Substitutions in a minibinder against Ajellomycetaceae cofilin

Target, cofilin from Ajellomycetaceae: MNATNDLRFKDLKYIIFKISDDKTQIVVEDSSKDTDYEAFRTKLVEAKDSKGKPAPRYALYDGEFDLGSEGIRKKIIFISWVPSDTPTFSSMIYATTRETLKNALNPHVSIHADDKDELEWKTLKEASVKK

Starting binder: NSSSSLSEEEVRELLRDLLEEIEAIERELEKDPDDEDAREVLGFIRLLKQNIEYEIERGLLTKETIDRYMSYAKRAYRWYLERKRARQQ

The two are predicted to dock like this:
Amino acid sequence: MNATNDLRFKDLKYIIFKISDDKTQIVVEDSSKDTDYEAFRTKLVEAKDSKGKPAPRYALYDGEFDLGSEGIRKKIIFISWVPSDTPTFSSMIYATTRETLKNALNPHVSIHADDKDELEWKTLKEASVKK
Amino acid sequence: NSSSSLSEEEVRELLRDLLEEIEAIERELEKDPDDEDAREVLGFIRLLKQNIEYEIERGLLTKETIDRYMSYAKRAYRWYLERKRARQQ
């Protein structure tokens, strides 16, 4: 998951992952160079399962934070999105795989969210950039 | 705090128990290959097994992680049994 994924991520702004329906694989659902964070956030929080119900996802986001005179800070942000109304079994599947995927991707920052307000840009900035 | 040295031998023992439980669950679910719930749980069990193998190779497993994986394996199998029982009522 190493250098190859890091190189791909440099070419992309974000990647959204899901666990395959048969639960055998972690697959890329979407990837984009689009820098519009709100478009990304909307796509993530509106993710649905095959029955049209809210569903969990993982994501990597290339966080770029302009700190003015302190310069630009770039952080690879791992997001685990498990909406609070996710059925117990689906929630358990994503919780089990989260640590393995996080370790394989080796992000700078991890955010676990069950409500869309936890994915506001300022929340990502606060988690990624210190005082 | 000496939990890390005791933890190594204890971790191996717990890991053996986890893998035995996972494989037992896998064998039981394979007896019912046409059941959709069995197929879903079997997929999860196999993904969990893959995750464990990856973490063994990297030295990442702890007692806490092993206990959590055991709990999830048992909860997944219980979920299947409960749904199967409900369909037979």
């Amino acid at each position: 998951m190493n250098a190859t994924n890091d190189l791909r991520f440099k070419d992309l702004k974000y990647i959204i992952f899901k666990i395959s329906d048969d639960k055998t694989q972690i697959v890329v659902e979407d990837s984009s160079k689009d820098t519009d964070y709100e478009a990304f956030r909307t796509k993530l929080v509106e993710a649905k399962d095959s029955k049209g119900k809210p569903a969990p996802r993982y994501a990597l986001y290339d966080g770029e934070f302009d700190l003015g005179s302190e310069g630009i800070r770039k952080k690879i942000i791992f997001i685990s999105w498990v909406p609070s109304d996710t059925p117990t079994f689906s929630s358990m599947i994503y919780a089990t795989t989260r640590e393995t995927l996080k370790n394989a991707l080796n992000p700078h920052v991890s955010i676990h969210a069950d409500d869309k307000d936890e994915l506001e840009w300022k929340t990502l900035k606060e988690a990624s950039v210190k005082k | 705090n000496s939990s890390s040295s005791l933890s190594e031998e204890e971790v191996r023992e717990l890991l053996r128990d986890l893998l035995e439980e996972i494989e037992a669950i896998e064998r039981e679910l394979e007896k019912d290959p046409d059941d959709e719930d069995a197929r879903e749980v079997l997929g999860f069990i196999r993904l969990l097994k893959q995750n464990i193998e990856y973490e063994i190779e990297r030295g990442l497993l702890t007692k806490e992680t092993i206990d959590r994986y055991m709990s999830y394996a048992k909860r997944a199998y219980r979920w299947y049994l409960e749904r199967k029982r409900a369909r037979q009522q």

All structures here were computed, and every effect on binding reflects a calculated assessment of the interface rather than an experiment.

Mutant 1 carried p.Asn51Leu in binder helix 2, where the asparagine had rested against target Thr100. The modelled interface improved. Leu51 reached target Thr96 and Thr97 as well as Thr100, and its branched hydrocarbon probably suited the methyl groups of these helical threonines. Elsewhere, binder Leu47 gained contact with target Thr24 and binder Gln50 hydrogen-bonded to that residue's backbone, while binder Leu60 left target Asn103. This became the parent sequence.

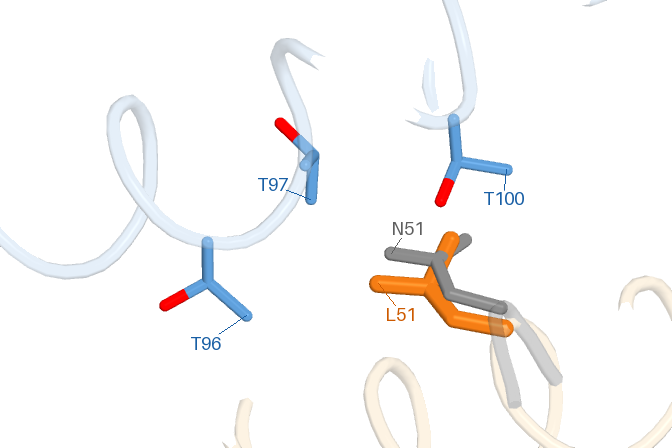
p.Asn51Leu beside target Thr96, Thr97 and Thr100, with the old side chain gray, the new one orange and target residues blue. In every panel, a dashed line is a polar contact in that particular model; the text follows the consensus of the predictions, so the two can differ.

Mutant 2 introduced p.Tyr72Phe in binder helix 3. The tyrosine had lain against target Met92, Ala95 and Thr96. The ranking was essentially unchanged, and the parent sequence stayed. Phe72 kept Met92 and Thr96 but lost Ala95, suggesting that the hydroxyl added little to the packing of the ring.

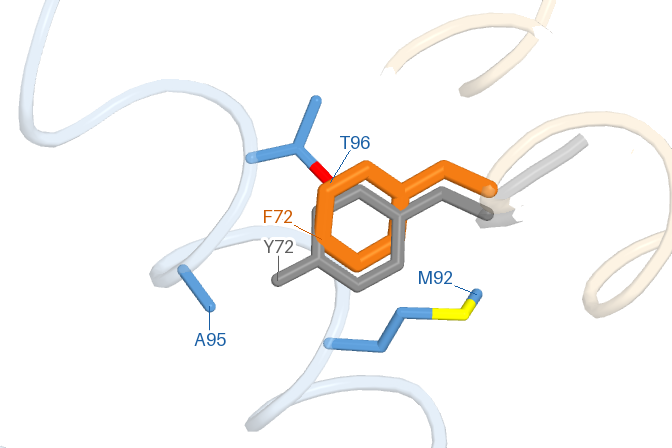
p.Tyr72Phe with target Met92, Ala95 and Thr96.

In mutant 3, p.Leu51Glu replaced the leucine that covered target Thr96, Thr97 and Thr100. It ranked far worse and was dropped. No reliable pose emerged, so its contacts were unknown. A plausible cause was the cost of stripping water from a carboxylate in a patch that offered it no positive partner.

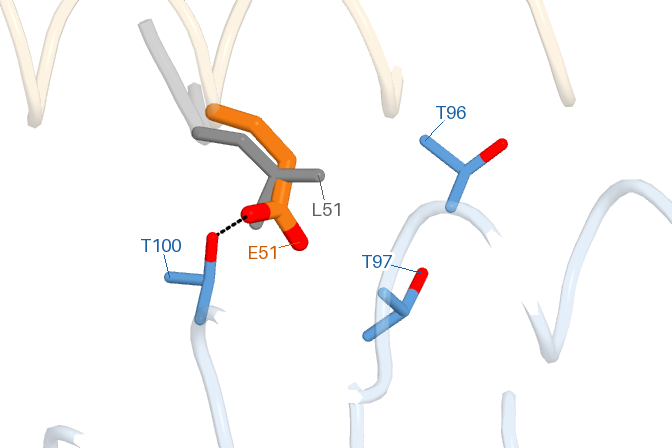
p.Leu51Glu with target Thr96, Thr97 and Thr100.

Mutant 4 combined p.Gln50Ile+p.Leu51Phe. Binder Gln50 had hydrogen-bonded to the backbone of target Thr24, and Leu51 had sat on the target threonines. The modelled interface deteriorated sharply, and the pair was discarded. The binder could not be placed with confidence. An isoleucine side chain cannot form that hydrogen bond, and a rigid ring may have fitted poorly at 51, but the two effects could not be separated.

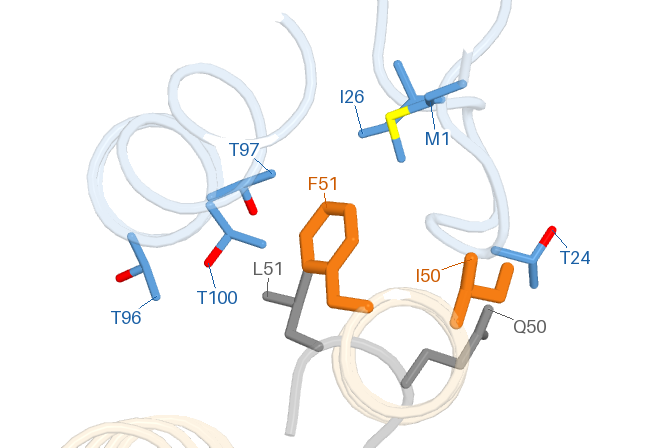
p.Gln50Ile+p.Leu51Phe with target Thr24, Ile26, Thr96, Thr97 and Thr100 among the residues drawn.

The substitutions in mutant 5 were p.Glu40Gln+p.Gln50Lys, both in binder helix 2. In the parent sequence, Glu40 only grazed target Lys23 and Phe89, while Gln50 bonded to the target Thr24 backbone. This mutant ranked far better and became the parent sequence. Gln40 hydrogen-bonded to target Lys23 and the Asp21 backbone, and lay against Lys23 and Phe89. Lys50 preserved the bond to Thr24. A neutral amide can both donate and accept hydrogen bonds, and may have suited a loop bearing target Asp21 and Asp22 better than an acid did. The lysine's positive charge could also have helped, so neither substitution earned sole credit.

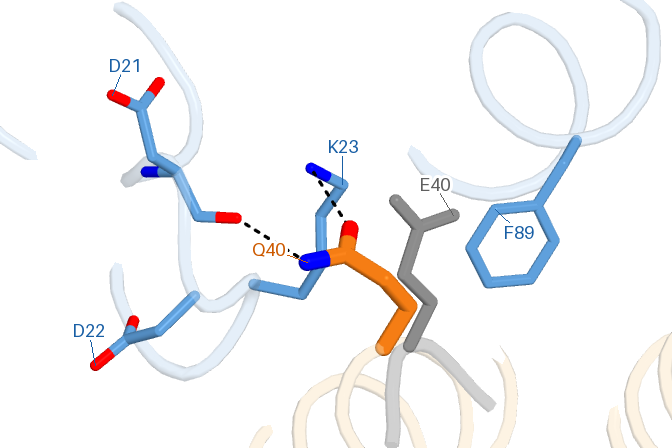
p.Glu40Gln with target Asp21, Asp22, Lys23 and Phe89.

Mutant 6, p.Gln40Glu+p.Leu51Asn, restored two starting residues. Gln40 had engaged target Asp21, Lys23 and Phe89, and Leu51 was now resting on target Thr97 and Thr100. The ranking fell a long way, so the parent sequence was kept. Glu40 retained only a salt bridge to Lys23, and Asn51 touched only Thr100. Binder Leu47 shifted from target Thr24 to Lys23, and binder Glu55 stopped packing on Thr100. Binder Phe44 and Leu60 picked up target Phe89 and Asn103, respectively. Evidently these gains and the salt bridge did not compensate, even with Lys50 present.

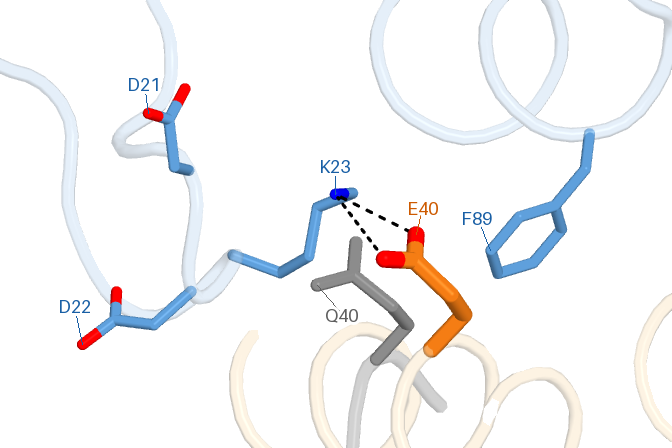
p.Gln40Glu with target Asp21, Asp22, Lys23 and Phe89.

Mutant 7 carried p.Gly43Ser+p.Ala76Lys. Gly43, in binder helix 2, had brushed target Asp22, Lys23 and Thr24, and Ala76, in helix 3, had brushed target Phe89 and Met92. It ranked much worse and was set aside. The model found no trustworthy pose. Both substitutions added bulk close to the target, so crowding at either site was a reasonable guess.

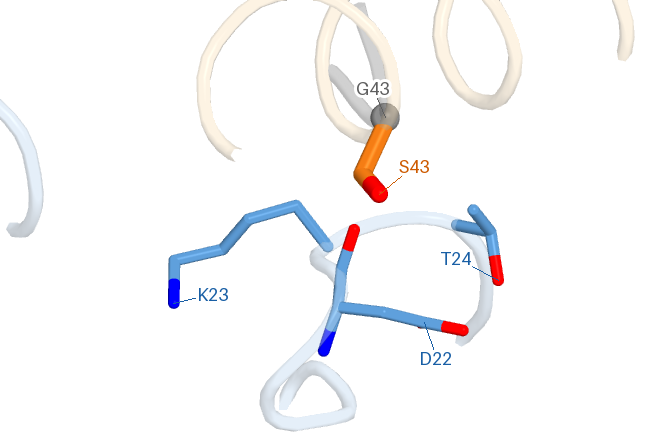
p.Gly43Ser, with the mutant laid onto the parent's pose beside target Asp22, Lys23 and Thr24.

In mutant 8, p.Leu15Ala shortened a residue in binder helix 1 that had no lasting contact with cofilin. A large deterioration of the modelled interface followed, and Leu15 was retained. Ala15 made no steady contact either, but binder Leu47 lost target Ile19. Direct contacts at 15 could not explain the result. The leucine may have supported the helical bundle that positioned the binding face.

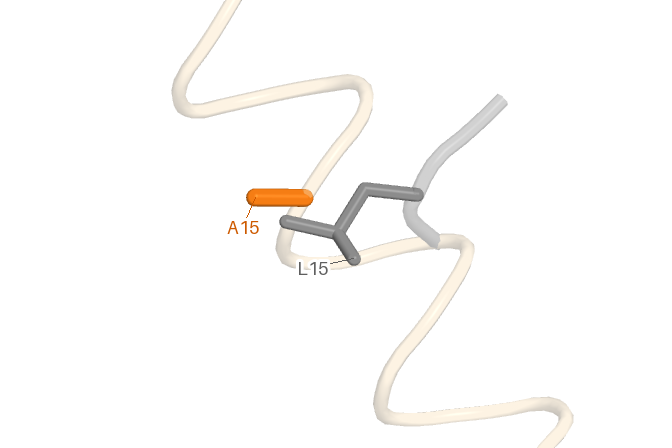
p.Leu15Ala, with no target residue near enough to be drawn.

Mutant 9 joined p.Val41Ile+p.Glu55Ser in binder helix 2. Val41 had touched target Phe89, while Glu55 had both packed against and hydrogen-bonded to target Thr100. It ranked worse and was not carried forward. Ile41 still met Phe89, as binder Phe44 now did too, but Ser55 scarcely reached Thr100. Reduced coverage of that threonine was a likely cost, although the larger residue at 41 might have contributed.

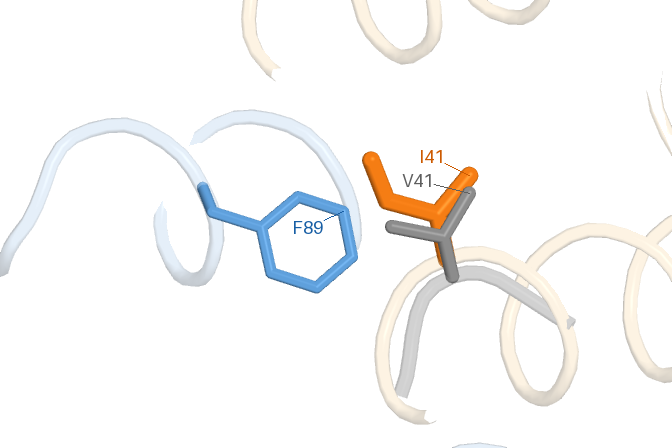
p.Val41Ile with target Phe89.

Mutant 10 carried p.Leu48Ile+p.Glu55Leu, also in helix 2. Leu48 had been in marginal contact with target Thr96, and Glu55 had supplied packing and a hydrogen bond at target Thr100. The modelled interface improved, making this the parent sequence. Ile48 remained marginal, Leu55 packed against Thr100 without the hydrogen bond, and binder Phe44 gained target Phe89. Taken with the serine result, this suggested that covering Thr100 mattered more at 55 than bonding to it. The share due to Ile48 remained unknown.

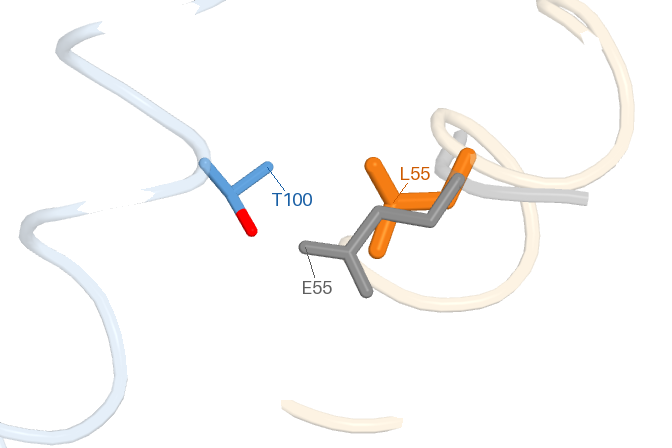
p.Glu55Leu with target Thr100.

Mutant 11 was p.Leu51Phe+p.Tyr54Phe. Binder Leu51 had contacted target Thr97 and Thr100, and binder Tyr54 had contacted target Thr100 and Ala104. The pair ranked far worse and was dropped. Both phenylalanines kept those partners, and Phe51 added target Ile26. However, binder Leu47 lost target Ile19 and binder Leu55 lost Thr100. The larger ring at 51 may have displaced its neighbours, consistent with mutant 4, though the missing hydroxyl at 54 could also have mattered.

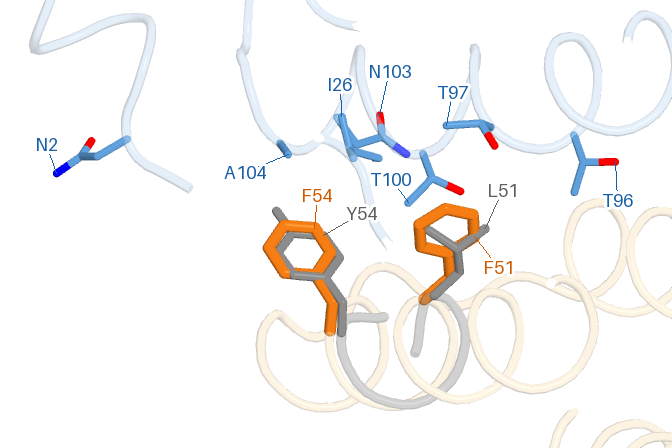
p.Leu51Phe+p.Tyr54Phe with target Ile26, Thr96, Thr97, Thr100 and Ala104 among the residues drawn.

In mutant 12, p.Leu60Tyr altered a binder loop residue that had only skimmed target Asn103. The modelled interface was about as good as before, and the parent sequence stood. Tyr60 found no steady partner, so the original contact was probably worth little.

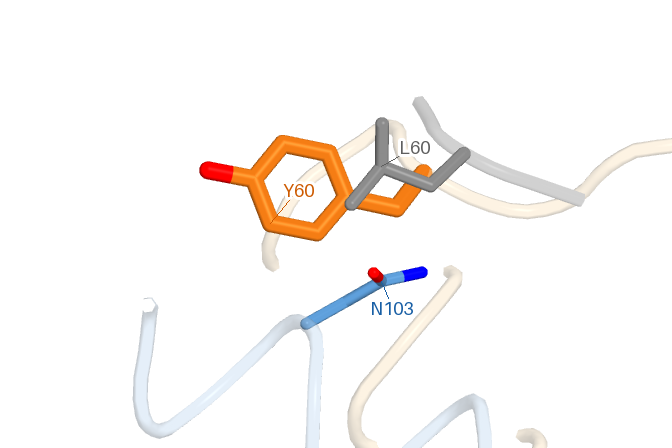
p.Leu60Tyr with target Asn103.

Mutant 13 paired p.Glu36Leu+p.Gln40Ile in binder helix 2. Glu36 had no persistent target contact, whereas Gln40 hydrogen-bonded to target Lys23 and packed against it and Phe89. The mutant ranked much worse and was discarded. Its pose was too uncertain to interpret. Losing the amide beside a charged loop was one plausible cause, but an effect of Leu36 could not be excluded.

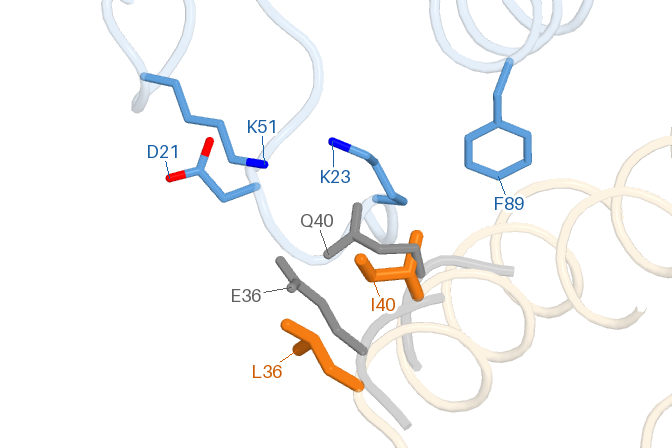
p.Glu36Leu+p.Gln40Ile with target Asp21, Lys23, Lys51 and Phe89.

Mutant 14 carried p.Tyr54Thr+p.Leu60Pro. Binder Tyr54 had spanned target Thr100 and Ala104, and Leu60 had lightly touched target Asn103. The modelled interface deteriorated severely, leaving the parent sequence in place. Thr54 reached only Thr100, and Pro60 had no steady contact. Threonine was probably too short to replace the ring, and proline may also have constrained the binder loop unfavourably.

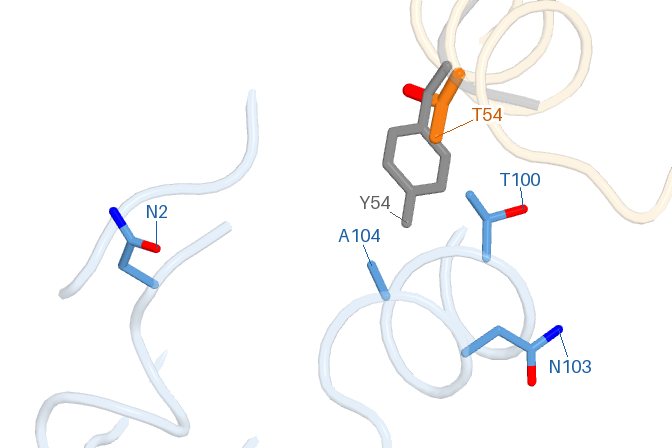
p.Tyr54Thr with target Asn2, Thr100, Asn103 and Ala104.

Mutant 15 was p.Leu60Tyr+p.Met70Arg. Leu60 had its faint contact with target Asn103, while Met70, in binder helix 3, had no regular partner on cofilin. The ranking held level, and neither substitution was adopted. Neither new residue steadily touched the target. Since Tyr60 alone had been neutral, Arg70 appeared to be tolerated as well.

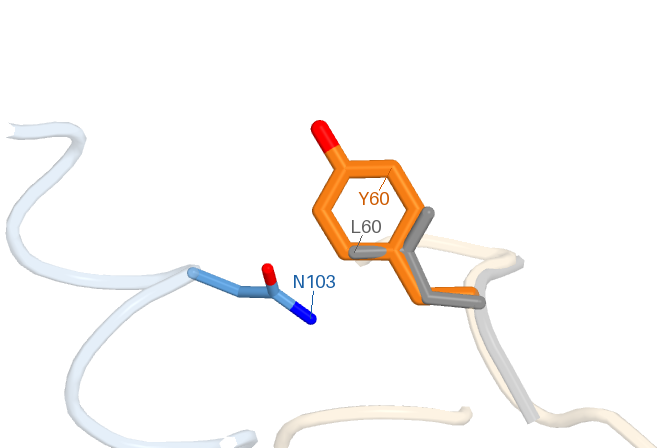
p.Leu60Tyr with target Asn103.

In mutant 16, p.Tyr54Lys+p.Arg68Gln replaced the ring over target Thr100 and Ala104 and a helix 3 arginine that grazed target Glu99. It ranked worse, so the parent sequence remained. Lys54 made only slight contact with Thr100, and Gln68 had no steady partner. A flexible, charged chain probably covered this surface less well than tyrosine, and removing a positive charge near Glu99 may have added to the loss.

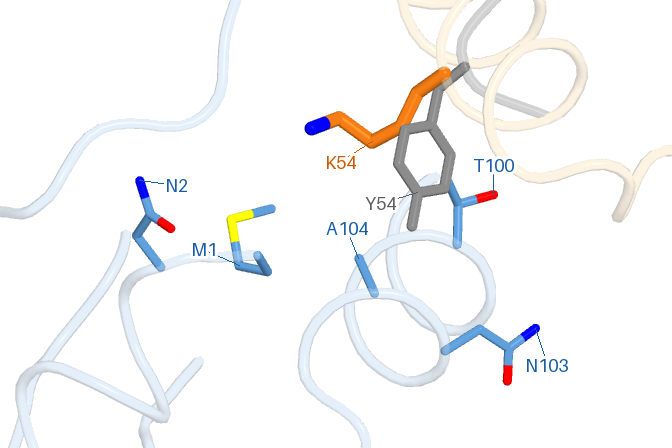
p.Tyr54Lys with target Met1, Asn2, Thr100, Asn103 and Ala104.

Mutant 17 combined p.Lys50Tyr+p.Tyr54Phe. Binder Lys50 had hydrogen-bonded to the target Thr24 backbone, and Tyr54 had lain on target Thr100 and Ala104. The modelled interface deteriorated greatly, and the mutant was dropped. Tyr50 traded the hydrogen bond for packing on target Gln25, while Phe54 kept the tyrosine's partners. Binder Gln40 stopped packing on target Lys23, and binder Tyr72 lost target Ala95. A weaker hold on the loop was a plausible reason, but Phe54 had also been in mutant 11, so the hydroxyl might have mattered in a way the contacts did not show.

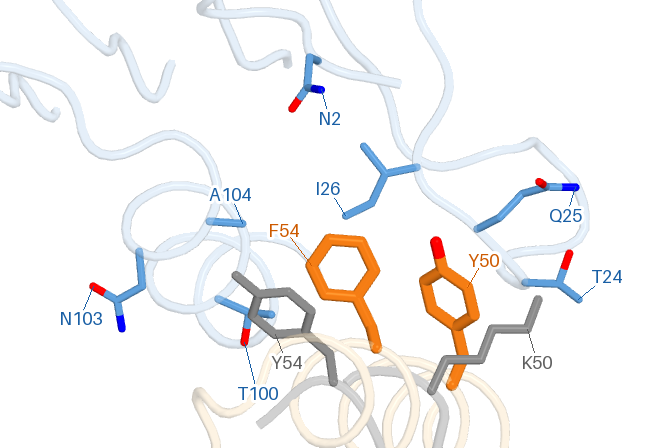
p.Lys50Tyr+p.Tyr54Phe with target Thr24, Gln25, Thr100 and Ala104 among the residues drawn.

Mutant 18 introduced p.Leu51Arg+p.Leu55Lys. Binder Leu51 had covered target Thr97 and Thr100, with Leu55 also on Thr100. It ranked far worse and was not kept. The binder took a different pose, in which Arg51 lay against target His112 and formed salt bridges with Asp114 and Glu118, while Lys55 also paired with Asp114. The positive charges apparently suited an acidic patch better than the threonine surface, and the new salt bridges did not make up for leaving the original pose.

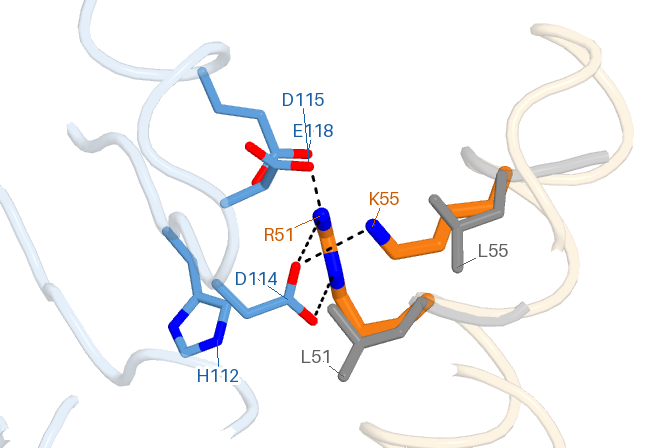
p.Leu51Arg+p.Leu55Lys, with the old binder laid onto the new pose beside target His112, Asp114, Asp115 and Glu118.

The best design overall was mutant 10, which differed from the start by p.Glu40Gln+p.Leu48Ile+p.Gln50Lys+p.Asn51Leu+p.Glu55Leu. It ranked far better than the starting binder, and its interface was predicted with confidence.

Final binder: NSSSSLSEEEVRELLRDLLEEIEAIERELEKDPDDEDARQVLGFIRLIKKLIEYLIERGLLTKETIDRYMSYAKRAYRWYLERKRARQQ

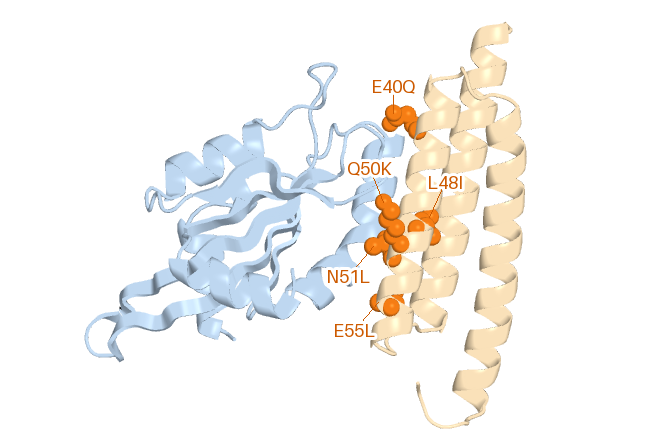
The whole final complex, with the target pale blue, the binder pale orange and side chains that differ from the start as orange spheres.

The predictions favored a binder that covered the target's helical surface from Phe89 to Ala104 with nonpolar side chains and met the Asp21 to Gln25 loop with hydrogen bonds. On the helical surface, they favored medium-sized aliphatic residues: binder Leu51 over target Thr97 and Thr100, the one gain isolated by a single substitution, and probably Leu55 beside it. Tyrosine was the preferred residue at 54, spanning target Thr100 and Ala104, although it was never changed alone. At the loop, the favored combination was a neutral amide at binder 40, by target Lys23, and a long hydrogen-bond donor at 50, reaching the Thr24 backbone.

The rest of the modelled interface was largely aromatic and aliphatic. Binder Val41, Phe44, Ala76 and Trp79 surrounded target Phe89, with Phe44 extending to Ile93 and Thr96. Binder Tyr72, Arg75 and Trp79 covered target Met92, and either tyrosine or phenylalanine served at 72. Binder Tyr69 packed on target Thr96 and hydrogen-bonded to Thr100, while binder Leu47 met target Ile19, Thr24 and Gln25. Most of these positions were never varied, so their roles rested on contacts alone.

The predictions disfavored charge at binder 51 and trimming Leu15, despite its distance from the target. With less certainty, because the substitutions came in pairs, they also disfavored a ring at 51, serine or lysine at 55, isoleucine at 40, isoleucine or tyrosine at 50, and added bulk at 43 and 76. Tyrosine at 60 and arginine at 70 were tolerated but brought no predicted gain.